Side-chain changes in a minibinder against a YozE SAM-like domain-containing protein

The target, a YozE SAM-like domain-containing protein from Lysinibacillus, or possibly one domain of it: MINWMSFYEFAITFRHDHIRKEHRGDYFHARNCDMMYHFANQMCRDKKFPSTCCHYLELKNYISDNYREDIVNGFELIWQKYKRAKELALDLAHKEALEHEELIKQ

The starting binder, a helical design of 65 residues: MSEELERLFRRIEEVVEEAGVSPSDMYPTMRFMVAFVKRRNPDLTDEDVERLLDFVEEVVRELLS

This is the structural model for those sequences.
Amino acid sequence: MINWMSFYEFAITFRHDHIRKEHRGDYFHARNCDMMYHFANQMCRDKKFPSTCCHYLELKNYISDNYREDIVNGFELIWQKYKRAKELALDLAHKEALEHEELIKQ
Amino acid sequence: MSEELERLFRRIEEVVEEAGVSPSDMYPTMRFMVAFVKRRNPDLTDEDVERLLDFVEEVVRELLS
Repeated sequence: MINWMSFYEFAITFRHDHIRKEHRGDYFHARNCDMMYHFANQMCRDKKFPSTCCHYLELKNYISDNYREDIVNGFELIWQKYKRAKELALDLAHKEALEHEELIKQ
Repeated sequence: MSEELERLFRRIEEVVEEAGVSPSDMYPTMRFMVAFVKRRNPDLTDEDVERLLDFVEEVVRELLS
């Protein structure tokens, strides 16, 4: 597995104030943003967090053993976004390859 | 160099916009994409990467304003 950014590095960005300010009366969205924010804060304060690990089950086991259940929900949401970010990076690489093929065909 | 960085950033922006990334996910997603671009373009300096991150901050701030 190629990891251009660790889960830890990705997850700490969910502490960004602008993300939290996007509460536009959507109760479900606001709740999800709060859960992700609280996980990122607890993870950042945790000196024992396995910050170089990128394996879901190892992270899930550590978090489930050490964090409250409501904090674990924030982890799950961020993990899905981490997977999505990797997919988008691969899409960028694919688009670059297609553009290169277009130039060669000329 | 500034034109090359702007072109790289616009490409990142196009990908995340086409994917429909929500405003609340925009900052983490774009920072991930900058890390990916840095890996694929090893001649980028630390200053170049900081410039890309400045672009990310500007776009996100405007998006959420």

The site is mostly helical. Binder helix 2 lays Pro28, Phe32, Met33 and Phe36 across a hydrophobic surface that includes target Trp4, Met5, Phe10, Phe14, Ala85 and Ala89. Binder helix 1 runs alongside target Leu88 and Leu92, while target Lys81, Lys95, Glu96 and Glu99 supply salt bridges. All structures and effects here are model predictions, untested by experiment. Each trial is built on and compared with the reference, the best design so far.

Trial 1 makes S24F and D25Y in helix 2, and predicted affinity is much lower. Binder Ser24 only grazes target His29 and its neighbours, whereas Asp25 forms a salt bridge with target Lys81. The variant cannot be placed reliably. Losing the charge pair may matter, but this trial cannot separate the changes.

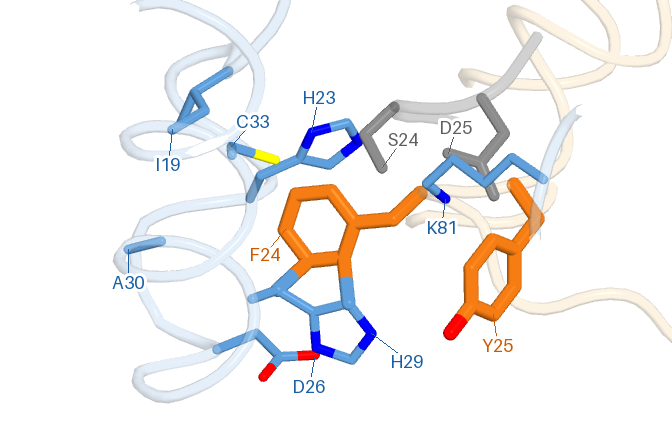
S24F and D25Y near target His29, Cys33 and Lys81, with old side chains gray, new ones orange and target residues blue. Only one of the repeated predictions is pictured each time, with dashes for its possible hydrogen bonds; a bond that most other predictions lack is treated as absent in the text.

Trial 2 pairs V15W with A19K in helix 1 and is computed to be strongly unfavorable. Both original side chains rest on target Leu88, and binder Val15 also meets target Leu92. No dependable pose emerges, perhaps because the longer replacements keep the helices apart.

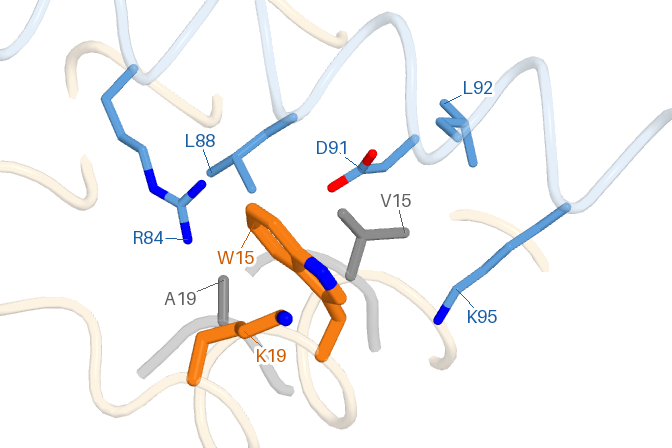
V15W and A19K overlaid on the reference pose, near target Arg84, Leu88 and Leu92.

In trial 3, P28M in helix 2 is predicted to diminish binding sharply. The proline ring sits against target Phe10, Phe14 and Ile19; with methionine, the binder's position is uncertain. Hydrophobicity alone seems insufficient, and proline's compact shape or backbone constraint may be what counts.

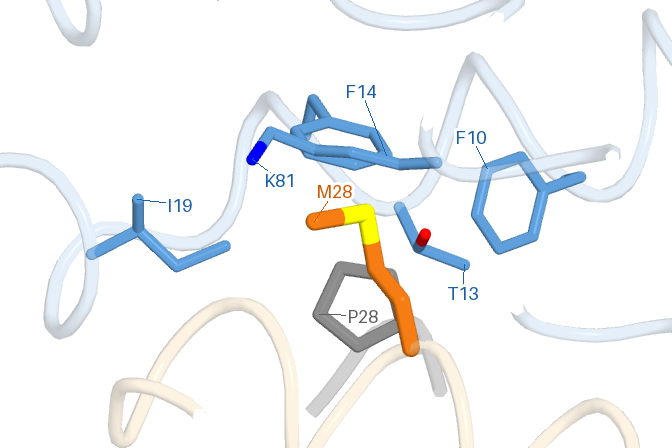
P28M overlaid on the reference pose, beside target Phe10, Phe14 and Ile19.

Trial 4, V15I, is predicted to be highly deleterious. Isoleucine adds just a methylene to the side chain facing target Leu88 and Leu92, yet the complex is no longer well defined. This suggests very little spare room.

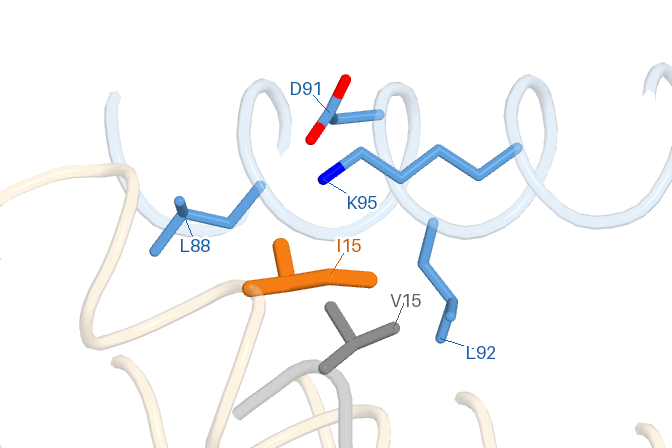
V15I with target Leu88, Asp91, Leu92 and Lys95.

Trial 5 makes V15T, and predicted affinity is higher. Threonine keeps valine's contact with target Leu88 but gives up Leu92. It is about the size of valine, so it plausibly fits where larger residues do not, and its hydroxyl may suit a partly exposed position. No new hydrogen bond appears to explain the gain. V15T is carried forward.

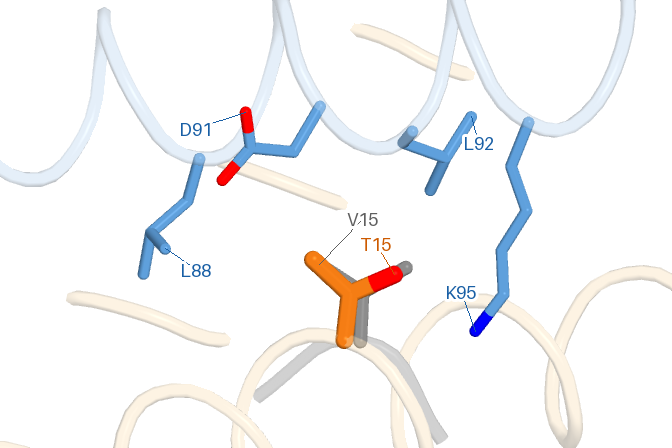
V15T with target Leu88, Asp91, Leu92 and Lys95.

With D25Q and F32P, the trial 6 variant is predicted to bind far more weakly. Binder Phe32 normally nestles among target Met5, Phe10, Tyr82, Ala85 and Lys86. Proline removes that aromatic ring and probably distorts helix 2, while glutamine removes the charge facing target Lys81. Either could explain why no convincing arrangement is found.

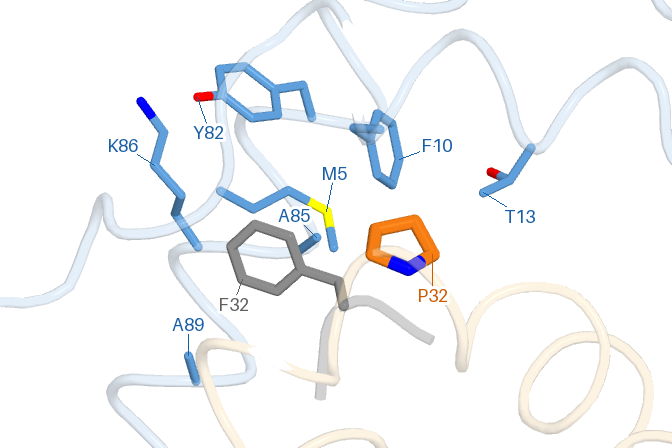
F32P overlaid on the reference pose, among target Met5, Phe10, Tyr82 and Ala85.

Trial 7 combines R11W in helix 1 with F36W in helix 2, and predicted affinity falls steeply. Binder Arg11 lies on target Leu92 and pairs with Glu99; binder Phe36 covers target Trp4, Ala89, Leu92 and Ala93. The tryptophans' contacts cannot be assigned, but lost charge and excess bulk are both plausible causes.

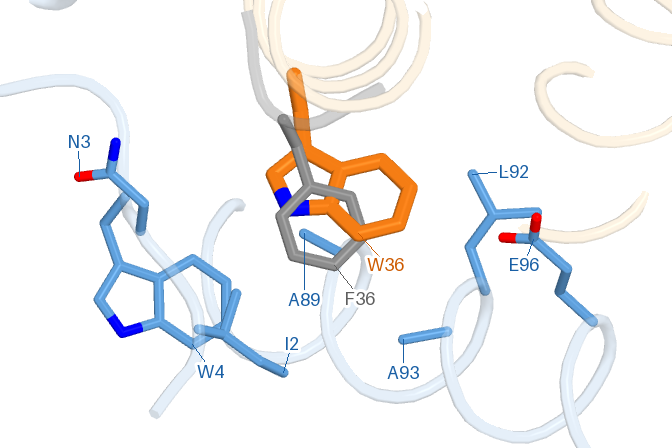
F36W near target Trp4, Ala89, Leu92 and Ala93.

Trial 8, S24T, is computed to be unfavorable. Where serine made only glancing contact, threonine hydrogen-bonds to target His23 and touches His29 and Cys33. Binder Tyr27 also reaches target Ile19, and binder Arg39 bonds to the target Trp4 backbone, although binder Arg11 leaves target Leu92. These mostly added contacts do not explain the decline.

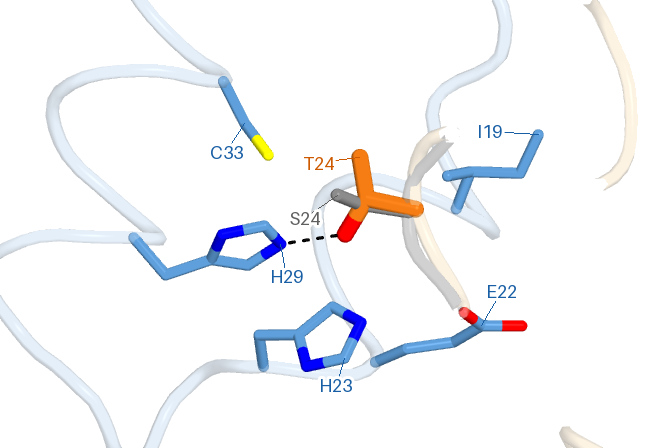
S24T beside target His23, His29 and Cys33.

Trial 9 takes D25Y alone, which is predicted to be strongly deleterious. Tyrosine abandons the salt bridge with target Lys81 and leans on Arg84. The binder shifts, its Tyr27 losing target Thr13 as its Arg39 gains a bond to the target Trp4 backbone. The aspartate may help hold helix 2 in register, and this change could by itself account for trial 1.

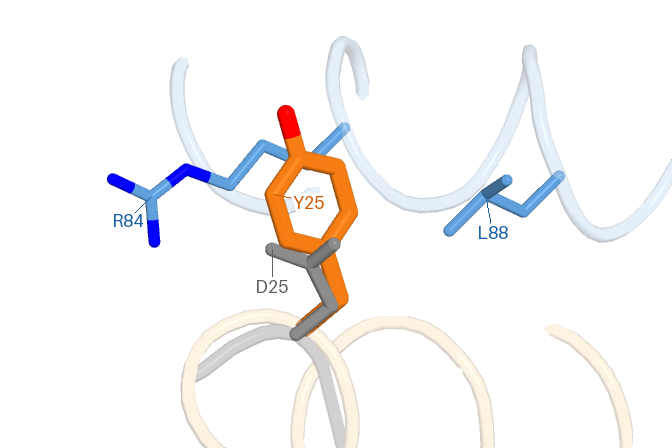
D25Y near target Arg84 and Leu88, with the reference binder overlaid on the variant's pose.

In trial 10, F36R gives much lower predicted affinity. The phenyl ring's packing between target Trp4, Ala89, Leu92 and Ala93 gives way to an unresolved interface. Burying a charge on this nonpolar patch is probably costly.

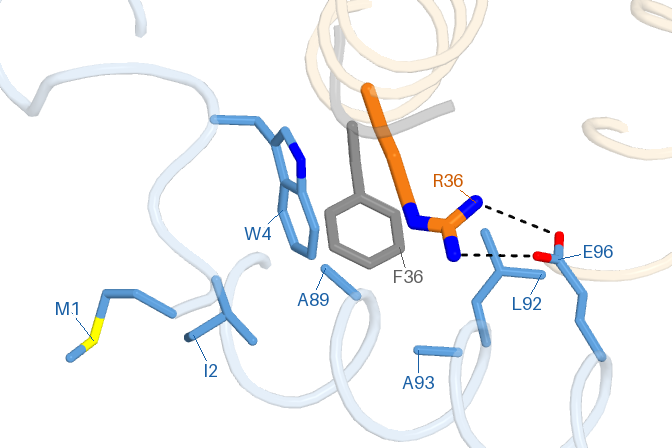
F36R with target Trp4, Ala89, Leu92 and Glu96.

Trial 11, F32R, is predicted to diminish binding greatly. The variant has no trustworthy placement, and a flexible, charged side chain is presumably a poor substitute for the ring enclosed by target Met5, Phe10 and Tyr82. Nearby target Lys86 may add repulsion.

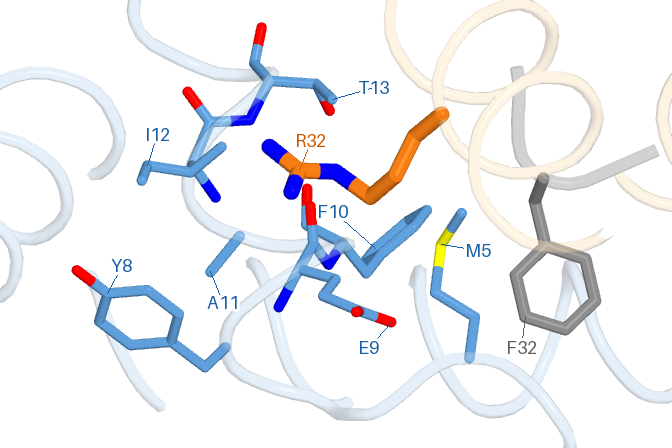
F32R overlaid on the reference pose, near target Met5, Glu9 and Phe10.

Trial 12 introduces V16F in helix 1, and the design is predicted to bind much more weakly. Binder Val16 hardly reaches target Leu88, so lost contact does little to explain why the pose becomes uncertain. The larger ring might disturb packing between the binder's own helices.

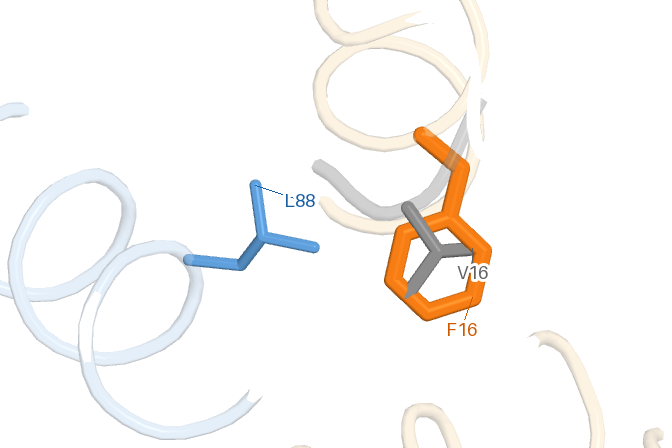
V16F next to target Leu88.

F36L, in trial 13, is computed to be very unfavorable. Leucine retains target Trp4, Ala89 and Leu92 but no longer reaches Ala93. Together with the arginine and tryptophan variants, this suggests that the patch selects for the size and flat shape of phenylalanine as well as its hydrophobicity.

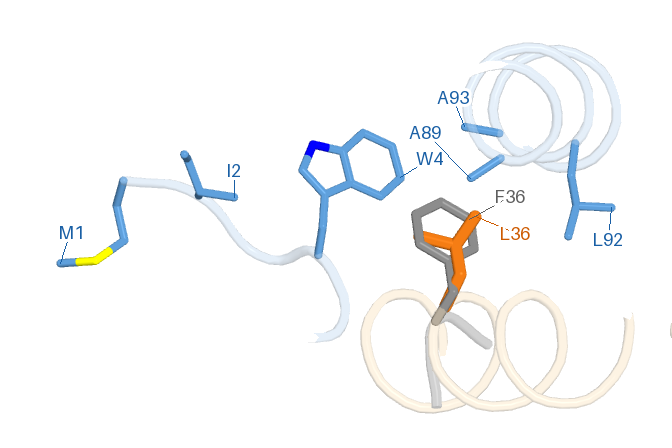
F36L among target Trp4, Ala89, Leu92 and Ala93.

Trial 14 joins P28Y with L64N in helix 3, and predicted affinity is lower. Tyrosine keeps target Phe14 but trades Phe10, Thr13 and Ile19 for Lys81, while asparagine loses the leucine's contacts with target His18 and Glu22. The binder moves: its Thr15 and Ala19 leave target Leu88 to its Val21, and its Ile12 and Thr15 replace Arg11 on target Leu92. This repacking may partly compensate, though neither change can be blamed alone.

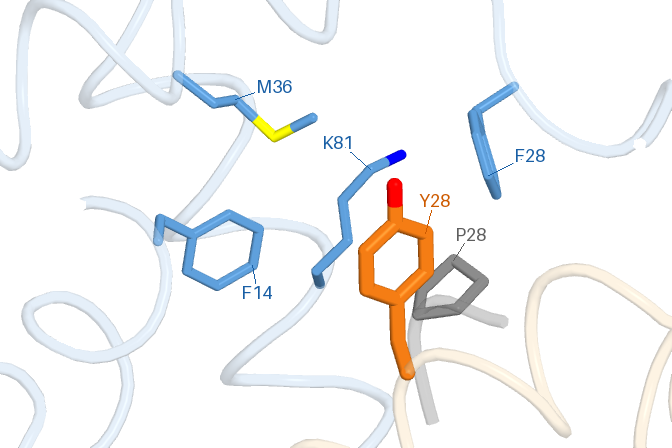
P28Y near target Phe14 and Lys81, with the reference binder overlaid on the variant's pose.

Trial 15, A35P in helix 2, is predicted to be severely deleterious. Alanine only brushes target Trp4 and Met5, and proline still brushes Met5. Farther away, binder Arg11 and Thr15 lose target Leu92 and Leu88, respectively. A mid-helix proline cannot donate its backbone hydrogen bond, and the resulting distortion may spread to helix 1.

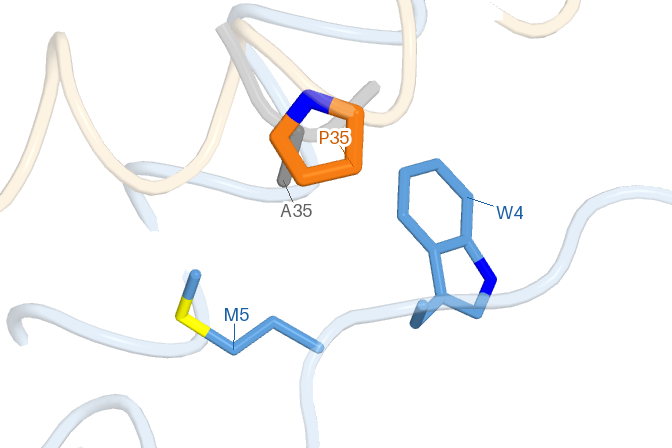
A35P beside target Trp4 and Met5.

Trial 16 combines S24Y with R61E in helix 3 and is predicted to boost binding. Tyrosine lies against target Lys21 and His29, in a region serine scarcely reached. Binder Arg61 only skimmed target His18, and the glutamate has no persistent partner. Meanwhile, binder Arg39 gains packing and a backbone hydrogen bond at target Asn3, plus a salt bridge with target Glu9. The ring, the altered charge or both could be responsible, and both changes enter the reference.

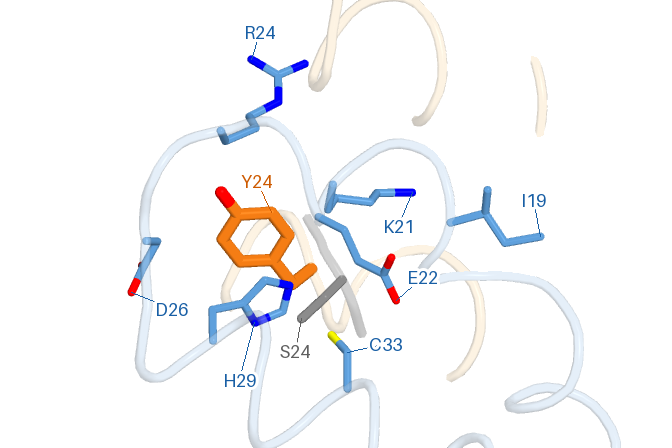
S24Y near target Lys21, Glu22 and His29.

In trial 17, A19L and R40F together give far lower predicted affinity. Binder Ala19 touches target Leu88, and its backbone now hydrogen-bonds to target Arg84. In helix 2, binder Arg40 meets target Ala93 and pairs with Glu96. The variant's pose is unreliable; leucine may obstruct a close approach, while phenylalanine cannot keep the salt bridge.

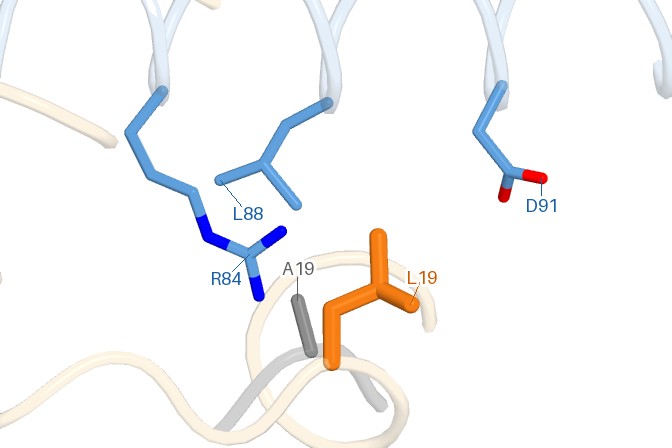
A19L with target Arg84, Leu88 and Asp91.

Trial 18, A35E, is predicted to be beneficial. Like alanine in the current reference, glutamate rests on target Met5. Binder Phe36 gains target Ile2, and binder Arg39 exchanges packing on target Trp4 for hydrogen bonds to that residue's backbone and to Asn3. Binder Arg40 loses its salt bridge with target Glu96. Unlike proline, glutamate suits a helix, and it may orient Arg39 from one turn away. A35E is kept.

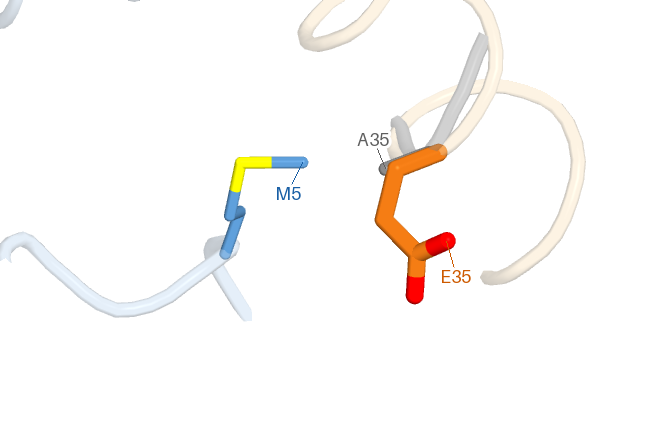
A35E next to target Met5.

Trial 19 makes R11K and R40Y, a pair computed to be unfavorable. Binder Arg11 now bridges target Glu96 and Glu99, whereas lysine holds only Glu99, leaving Glu96 to binder Arg7. Tyrosine loses binder Arg40's faint contact with target Ala93. Binder Phe36 also loses target Ile2, and binder Arg39 a hydrogen bond to target Asn3. Arginine's broad head group may span the glutamates better, but R11K is not tested alone.

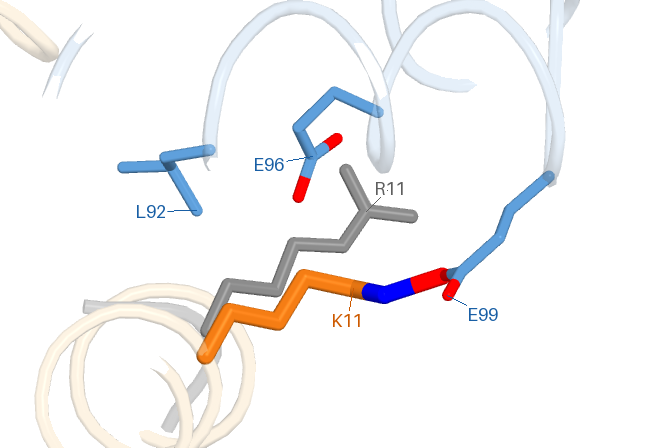
R11K near target Leu92, Glu96 and Glu99.

The best design is that of trial 18, which carries V15T, S24Y, A35E and R61E. It has a confidently modelled interface and is predicted to bind much more tightly than the starting binder.

Its sequence: MSEELERLFRRIEETVEEAGVSPYDMYPTMRFMVEFVKRRNPDLTDEDVERLLDFVEEVVEELLS

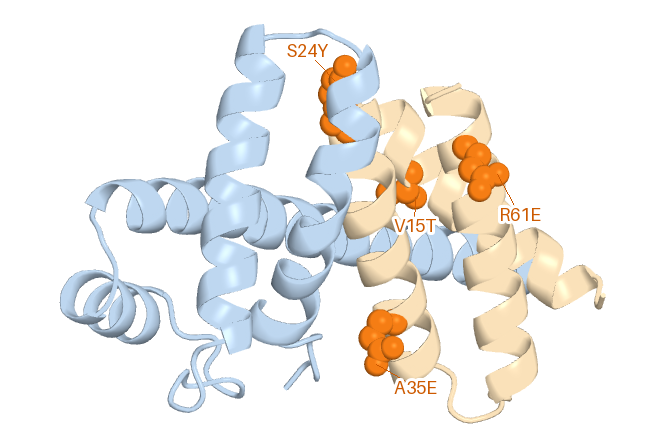
The final complex, with the target pale blue, the binder pale orange and side chains that differ from the start as orange spheres.

Against this target, the predictions favor a closely fitted hydrophobic face on binder helix 2: compact Pro28 against target Phe10 and Phe14, Phe32 among target Trp4, Met5, Phe10 and Tyr82, and Phe36 between target Ile2, Trp4, Ala89 and Ala93. Helix 1 appears to need small side chains opposite target Leu88, with threonine preferred at binder position 15, valine retained at 16 and, on the evidence of paired changes only, alanine at 19.

Around this core, they favor complementary charges: binder Asp25 for target Lys81, binder Arg11 for target Glu96 and Glu99, and binder Arg39, never itself changed, for target Glu9. Glutamate is favorable at binder position 35, and binder Tyr24 and Glu61 are supported as a pair. They argue against extra bulk on helix 1 near target Leu88, new prolines within helix 2, loss of the acid at binder position 25, and replacement of either central phenylalanine, even by leucine in the case of Phe36.